The target was the bacterial Immunity protein 63 domain-containing protein.

Target sequence: MDFSIVTDTAGASVSELSSDLRDLLVDKINKKYEKYNISIGIAIRCLPDSYRRRSFVRYTKSDNYLIIDFCVSVEEYETKYAVEQQFELGKTFLLWLDKGLMNEAFRKNNPDFDSNSLKEYIITLGKEHSWFSDTIDWSLVE

Starting minibinder: GSIEYYYFENAVVIFIDDGDNISVVVQDNKDPFDQEEFDLNDDEEEIEKLLERLKKYLSEEELEKIEEIIEKYLNQ

In silico complex, binder last:
């Protein structure tokens, strides 16, 4: 598996992944699923509304490449996901993660790959390493 | 690579060019999780499915605009 995580913030940090924590998560996932010829990219973005960005999922069958692009506007982050409501941000990210990993074309082309196993492993790693810990209580998501 | 967003009354149409492949995502404005993705890699059936999906959301004027953009990507 070629698994990657990128973060892109222009005005506020919605997800603080130190480069060390990000590399650790990526290395663990790539090691655990190394036998699968699958590419998965996760983008986590917090950008001004003027950038006109939206969250999306994209799967390309020819390259067997799944993208989960999660984007929150800075303005929405500052008003809707204030500190007492950042729990909702984590829930929204997990919904997009699920939307991507449960993509029908992706699962049909990879019938021997357990998408739920990867989803559960990402959640487990997030809890173990307090990913989103400054914005989300992972113990409340499950 | 590039990601281009086209905002219409009822949907957002997203073109993702990663250098090797061009993909299109059609996303409902009211429910972003209601989306469908399409490849523009010279598969006529896929392009027909894309146009059928776009007709669900776009007016004739909006369709004319997006068809012009699709042709631009297909001819690059």
């Amino acid at each position: 598996m070629d698994f990657s995580i990128v973060t892109d913030t222009a005005g506020a940090s919605v997800s603080e992944l130190s480069s060390d924590l990000r590399d650790l998560l990526v290395d663990k996932i790539n090691k655990k699923y190394e036998k699968y010829n699958i590419s998965i990219g996760i983008a986590i973005r917090c950008l001004p509304d003027s950038y006109r960005r939206r969250s999306f999922v994209r799967y390309t069958k020819s390259d067997n490449y799944l993208i989960i692009d999660f984007c929150v506007s800075v303005e929405e982050y500052e008003t809707k996901y204030a500190v007492e409501q950042q729990f909702e941000l984590g829930k929204t990210f997990l919904l997009w993660l699920d939307k991507g990993l449960m993509n029908e074309a992706f699962r049909k082309n990879n019938p021997d790959f357990d998408s739920n196993s990867l989803k559960e492993y990402i959640i487990t790693l997030g809890k173990e390493h307090s990913w989103f810990s400054d914005t989300i209580d992972w113990s409340l998501v499950e | 690579g590039s990601i281009e967003y086209y905002y219409f009354e009822n949907a957002v149409v997203i073109f993702i060019d990663d250098g090797d492949n061009i993909s299109v995502v059609v996303q409902d404005n009211k429910d972003p999780f209601d989306q469908e993705e399409f490849d523009l890699n010279d598969d006529e059936e896929e392009i027909e499915k894309l146009l059928e999906r776009l007709k669900k959301y776009l007016s004739e004027e909006e369709l004319e605009k997006i068809e012009e953009i699709i042709e631009k990507y297909l001819n690059q």

All structures and effects on binding described here came from computation, not from laboratory measurement.

The first candidate, I14D/I16Q, was to my eye a large loss in predicted binding. Both isoleucines, on the binder's second strand, had rested against the target's F56, with I16 also reaching R58. The variant could not be placed reliably. Polar groups probably suited the aromatic ring poorly, though neither replacement was tested alone.

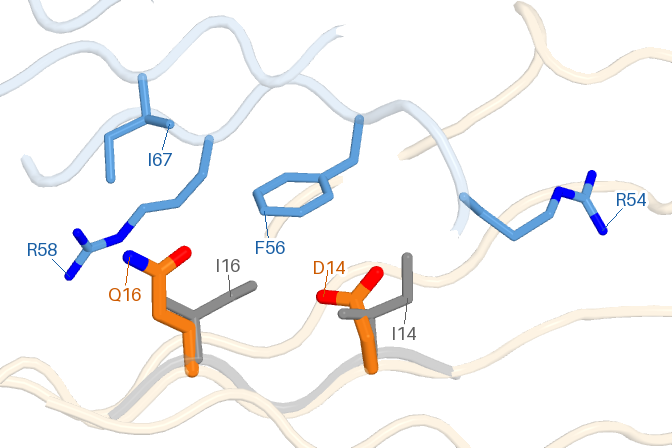
I14D/I16Q overlaid on the earlier pose near target R54, F56, R58 and I67, with old side chains gray, new ones orange and target residues blue. The close-ups each come from a single predicted structure, whose polar contacts are dashed; the description keeps to bonds found in a majority of the models.

Next came Q35M, and the computed verdict was a large loss. On the fourth strand, Q35 had hydrogen-bonded to the backbone of target V57 and leaned on K99. Methionine lacks the amide for that bond, which may explain why no dependable binding arrangement emerged.

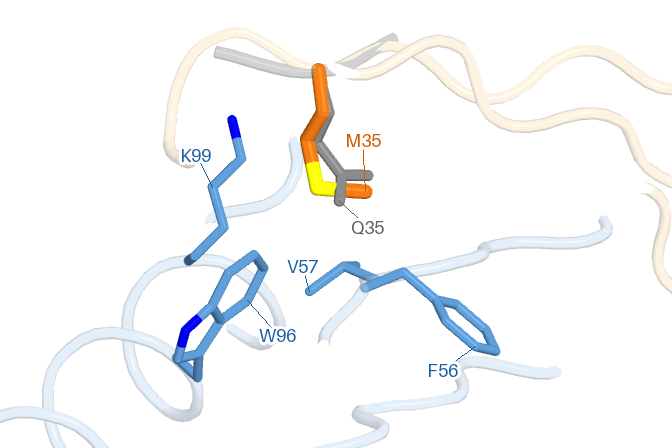
Q35M overlaid on the earlier pose, with target F56, V57, W96 and K99.

The E37Q variant, modelled with the target, seemed a stronger binder and became the baseline. This fourth-strand position traded a hydrogen bond to target N103 for one to the backbone of Y59, plus packing against R58. Binder N21 also gained a backbone hydrogen bond with R58. An amide can donate hydrogen bonds as well as accept them, which plausibly suited the target's strand better than a carboxylate did.

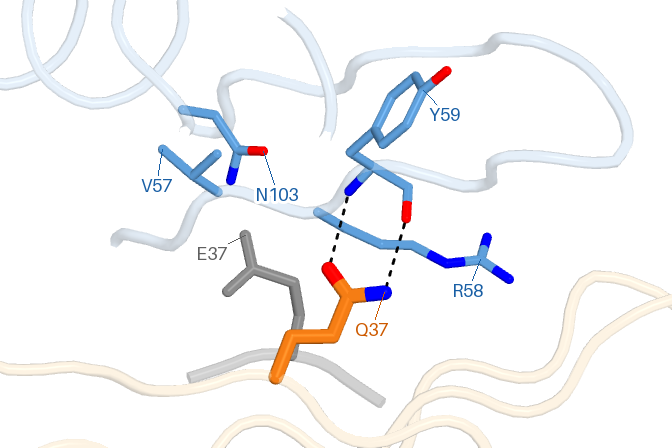
E37Q with target V57, R58, Y59 and N103.

Bearing I16L, the binder was predicted to bind about as strongly as before, so the baseline stood. Leucine kept the packing against target F56 and R58 and added a backbone hydrogen bond with R58, while binder Y5 lost its bond to target R53. Either branched hydrophobic side chain apparently served.

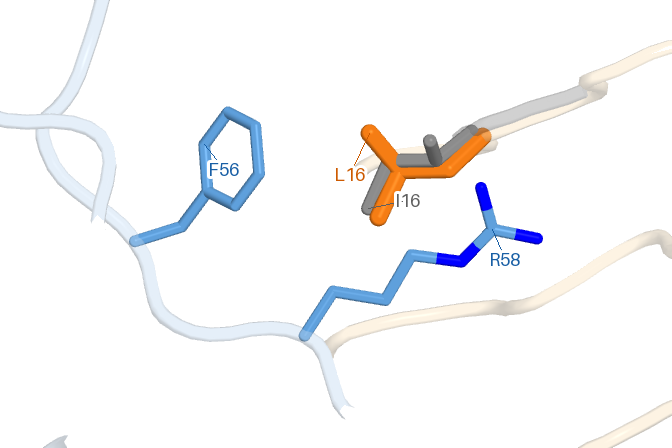
I16L with target F56 and R58.

I read Y5S/D18G as a loss in predicted binding. On the first strand, Y5 had lain against target R53 and R54 and hydrogen-bonded to R53, whereas serine only bonded to the backbone of R52. Glycine at loop position 18 gave up a salt bridge to target R58, and binder N21 lost its bonds to R58 and S62. Either truncation could have been responsible.

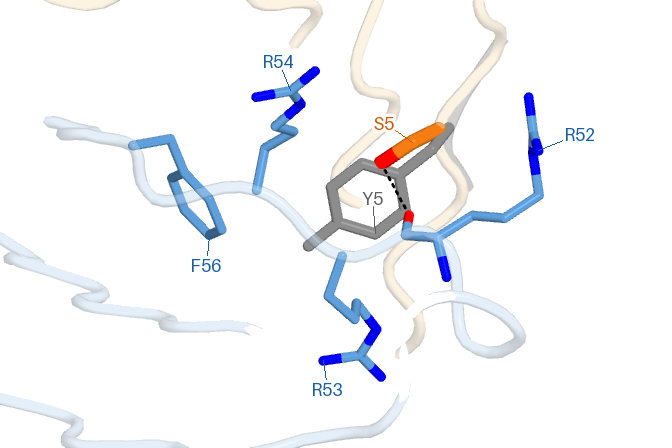
Y5S with target R52, R53, R54 and F56.

For I3V/F33L, the computed verdict was a gain, and both replacements entered the baseline. V3, on the first strand, still touched target F56. In a loop, L33 kept phenylalanine's contacts with the target's helical L95, W96 and K99, including a backbone hydrogen bond. These unchanged contacts did not explain the gain, and neither replacement could be credited alone.

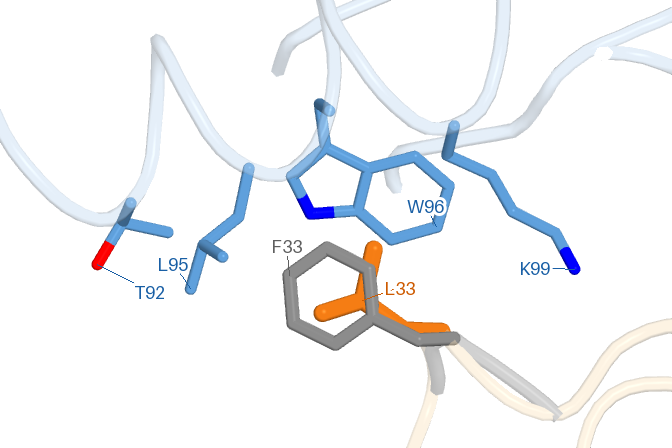
F33L with target T92, L95, W96 and K99.

The I16L variant, modelled on this newer baseline, seemed no different as a binder and was set aside. Leucine again covered target F56 and R58 and added the backbone bond, but this time binder V3 lost touch with F56. The extra bond brought no evident net benefit.

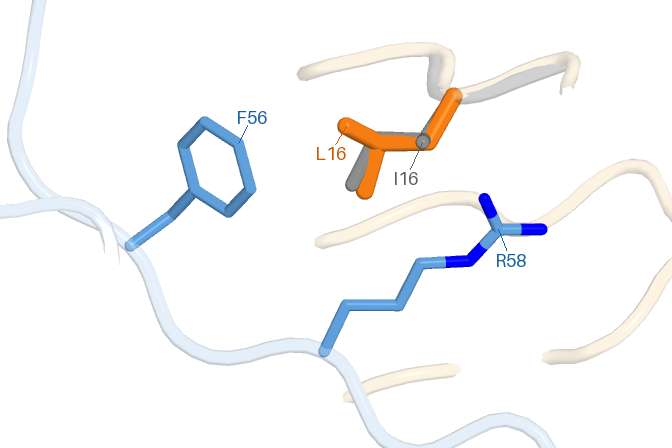
I16L with target F56 and R58.

Carrying V12R, the binder was expected to bind far less strongly. V12, on the second strand, had nestled against target R54, and the variant found no trustworthy pose. A long, positive side chain likely crowded and repelled that arginine.

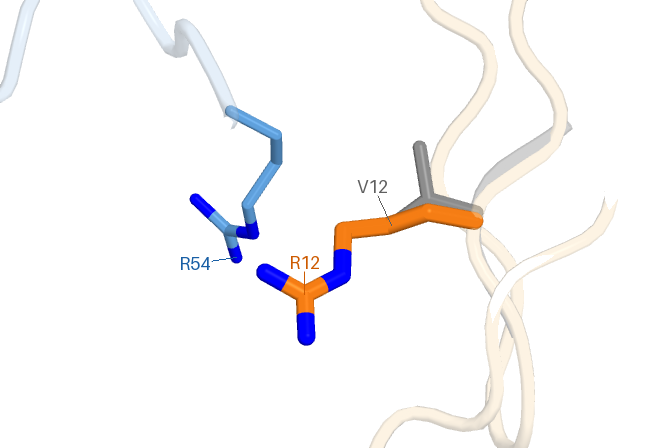
V12R overlaid on the earlier pose, with target R54.

As I saw it, P32K was a large loss in predicted binding. The loop proline had sat against target W96, and with lysine the placement became uncertain. Proline both stiffens a loop and offers a nonpolar ring to tryptophan, so either role may have been missed.

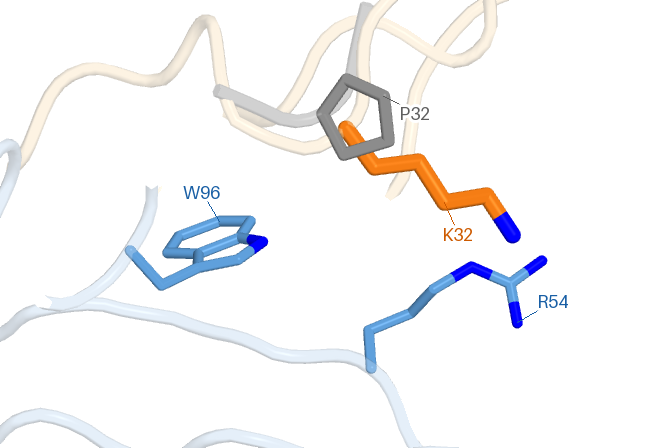
P32K overlaid on the earlier pose, with target R54 and W96.

Y7Q/Q35M drew a computed verdict of a large loss, with no reliable pose. On the first strand, Y7 had lain against target R52 and R54 and bonded to the backbone of R52, while Q35 had engaged target V57. Since Q35M had already been very costly alone, this candidate revealed little about Y7.

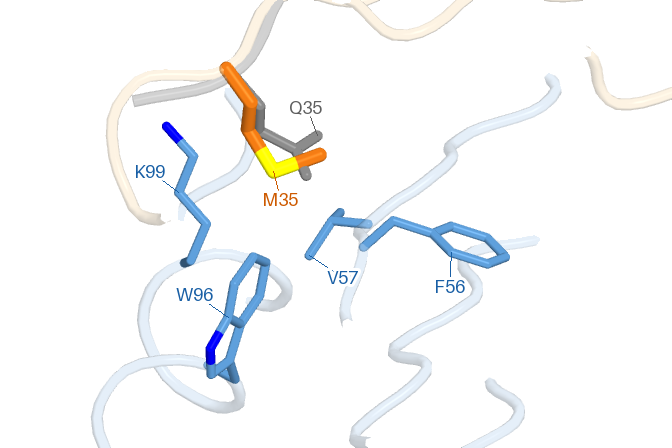
Q35M overlaid on the earlier pose, with target F56, V57, W96 and K99.

The N29D variant looked a stronger binder in the model and became the baseline. The loop asparagine had made no lasting contact, but aspartate formed a salt bridge and a backbone hydrogen bond with target R54. Binder D28 and P32 also engaged R54 as Y7 released it, and Y5 reached target F56. The complementary charge plausibly settled the loop around this arginine.

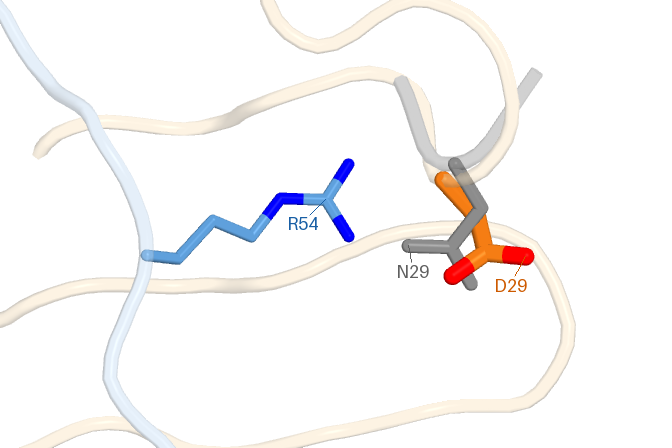
N29D with target R54.

With S23E/P32R, the binder was predicted to bind far more weakly and could not be placed with confidence. On the third strand, S23 had touched and hydrogen-bonded to target R58, while P32 had lain against target R54 and W96. The result echoed P32K, suggesting that long, positive side chains fitted position 32 badly, but the effect of S23E remained unknown.

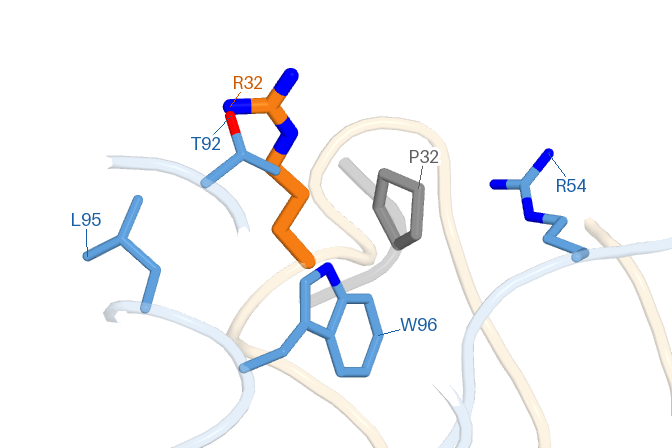
P32R overlaid on the earlier pose, with target R54, T92, L95 and W96.

I took I16M/Q35N to be a loss in predicted binding. Methionine kept the contacts with target F56 and R58 and added a backbone bond, although binder I14 left F56 and D28 lost its bond to R54. Asparagine no longer bonded to target V57 and merely grazed W96 and K99. Its amide was perhaps one carbon too short, but M16 may have shared the blame.

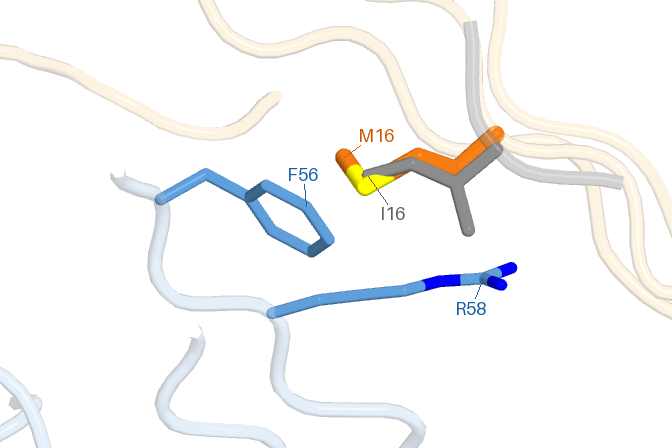
I16M with target F56 and R58.

On V12Q, the computed verdict was a large loss. Glutamine only brushed target R54, and binder Q27, D28 and P32 all lost contacts with that arginine. Because glutamine is neutral, repulsion could not account for both results at position 12. More likely, a compact nonpolar side chain was needed to seat R54.

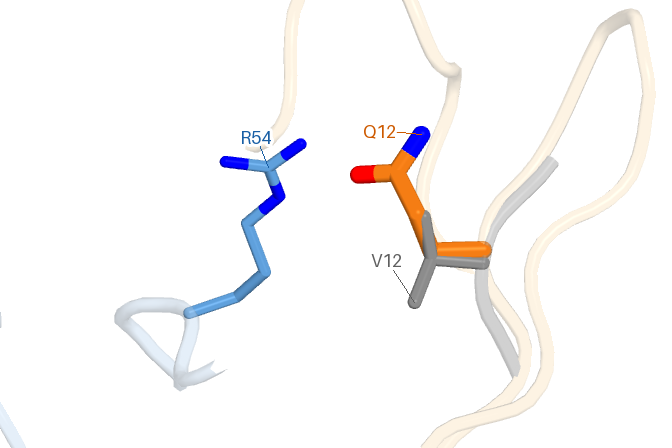
V12Q with target R54.

The V3E/Y5R variant appeared a far weaker binder in the modelled complex. E3 traded packing on target F56 for a salt bridge with R58, while binder D18 lost its own bridge to R58 and I16 left F56. R5 still touched F56 but brought positive charge close to target R53. Lost nonpolar cover and repulsion probably both contributed, though the replacements were not separated.

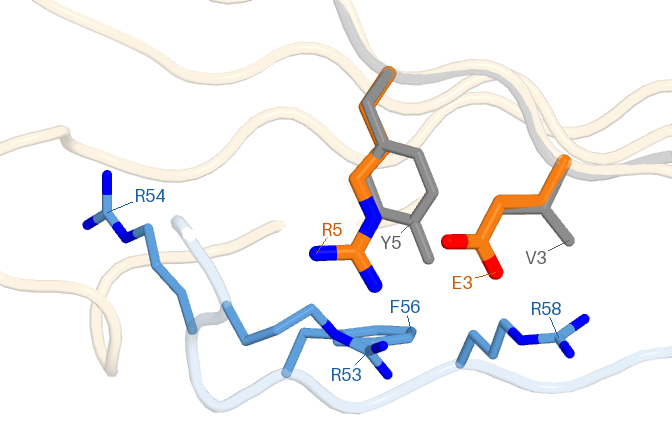
V3E/Y5R with target R53, R54, F56 and R58, the old binder overlaid on the new pose.

Bearing E9K, the binder was predicted to bind with much the same strength, and the baseline stayed. Neither residue at this loop position held a steady contact with the target, although binder Y5 regained a hydrogen bond to target R53. The charge reversal was presumably too far from the interface to matter.

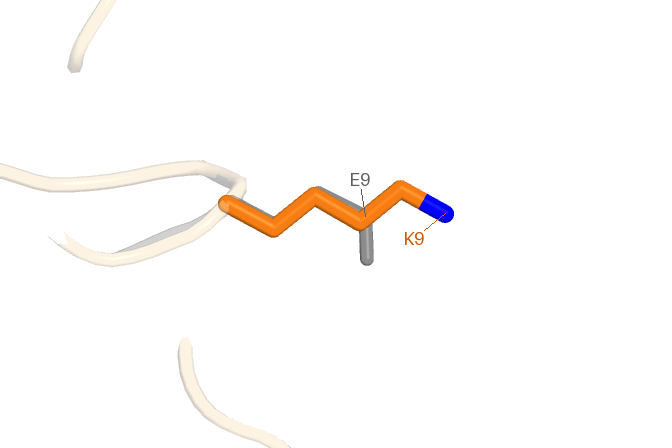
E9K, with no target residue near enough to be drawn.

The best design overall carried I3V/N29D/F33L/E37Q. It had a confidently modelled interface and was predicted to bind far better than the starting binder.

Final sequence: GSVEYYYFENAVVIFIDDGDNISVVVQDDKDPLDQEQFDLNDDEEEIEKLLERLKKYLSEEELEKIEEIIEKYLNQ

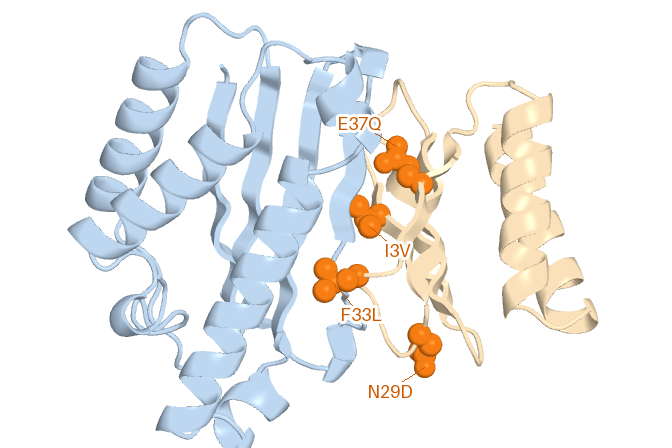
The final complex, with the target pale blue, the binder pale orange and side chains differing from the start as orange spheres.

Taken together, the predictions favored nonpolar cover for the target's F56, supplied by binder V3, Y5, I14 and I16, with leucine equally acceptable at 16. Around target R54, they favored a compact valine at binder position 12 and an aspartate at 29, alongside a hydrogen bond from Q27. Glutamines at binder positions 35 and 37 suited the backbone of the target's strand at V57 and Y59, while P32 and L33 provided nonpolar surfaces for the helix bearing W96. Binder Y7 held target R52, and D18, N21 and S23 engaged target R58, although their individual worth was never isolated.

The predictions argued against long polar or charged side chains at binder positions 12 and 32, and against giving up the glutamine at 35. Less directly, since the evidence came from paired replacements, they disfavored polar groups over target F56, positive charge beside target R53, and trimming binder Y5 and D18 together.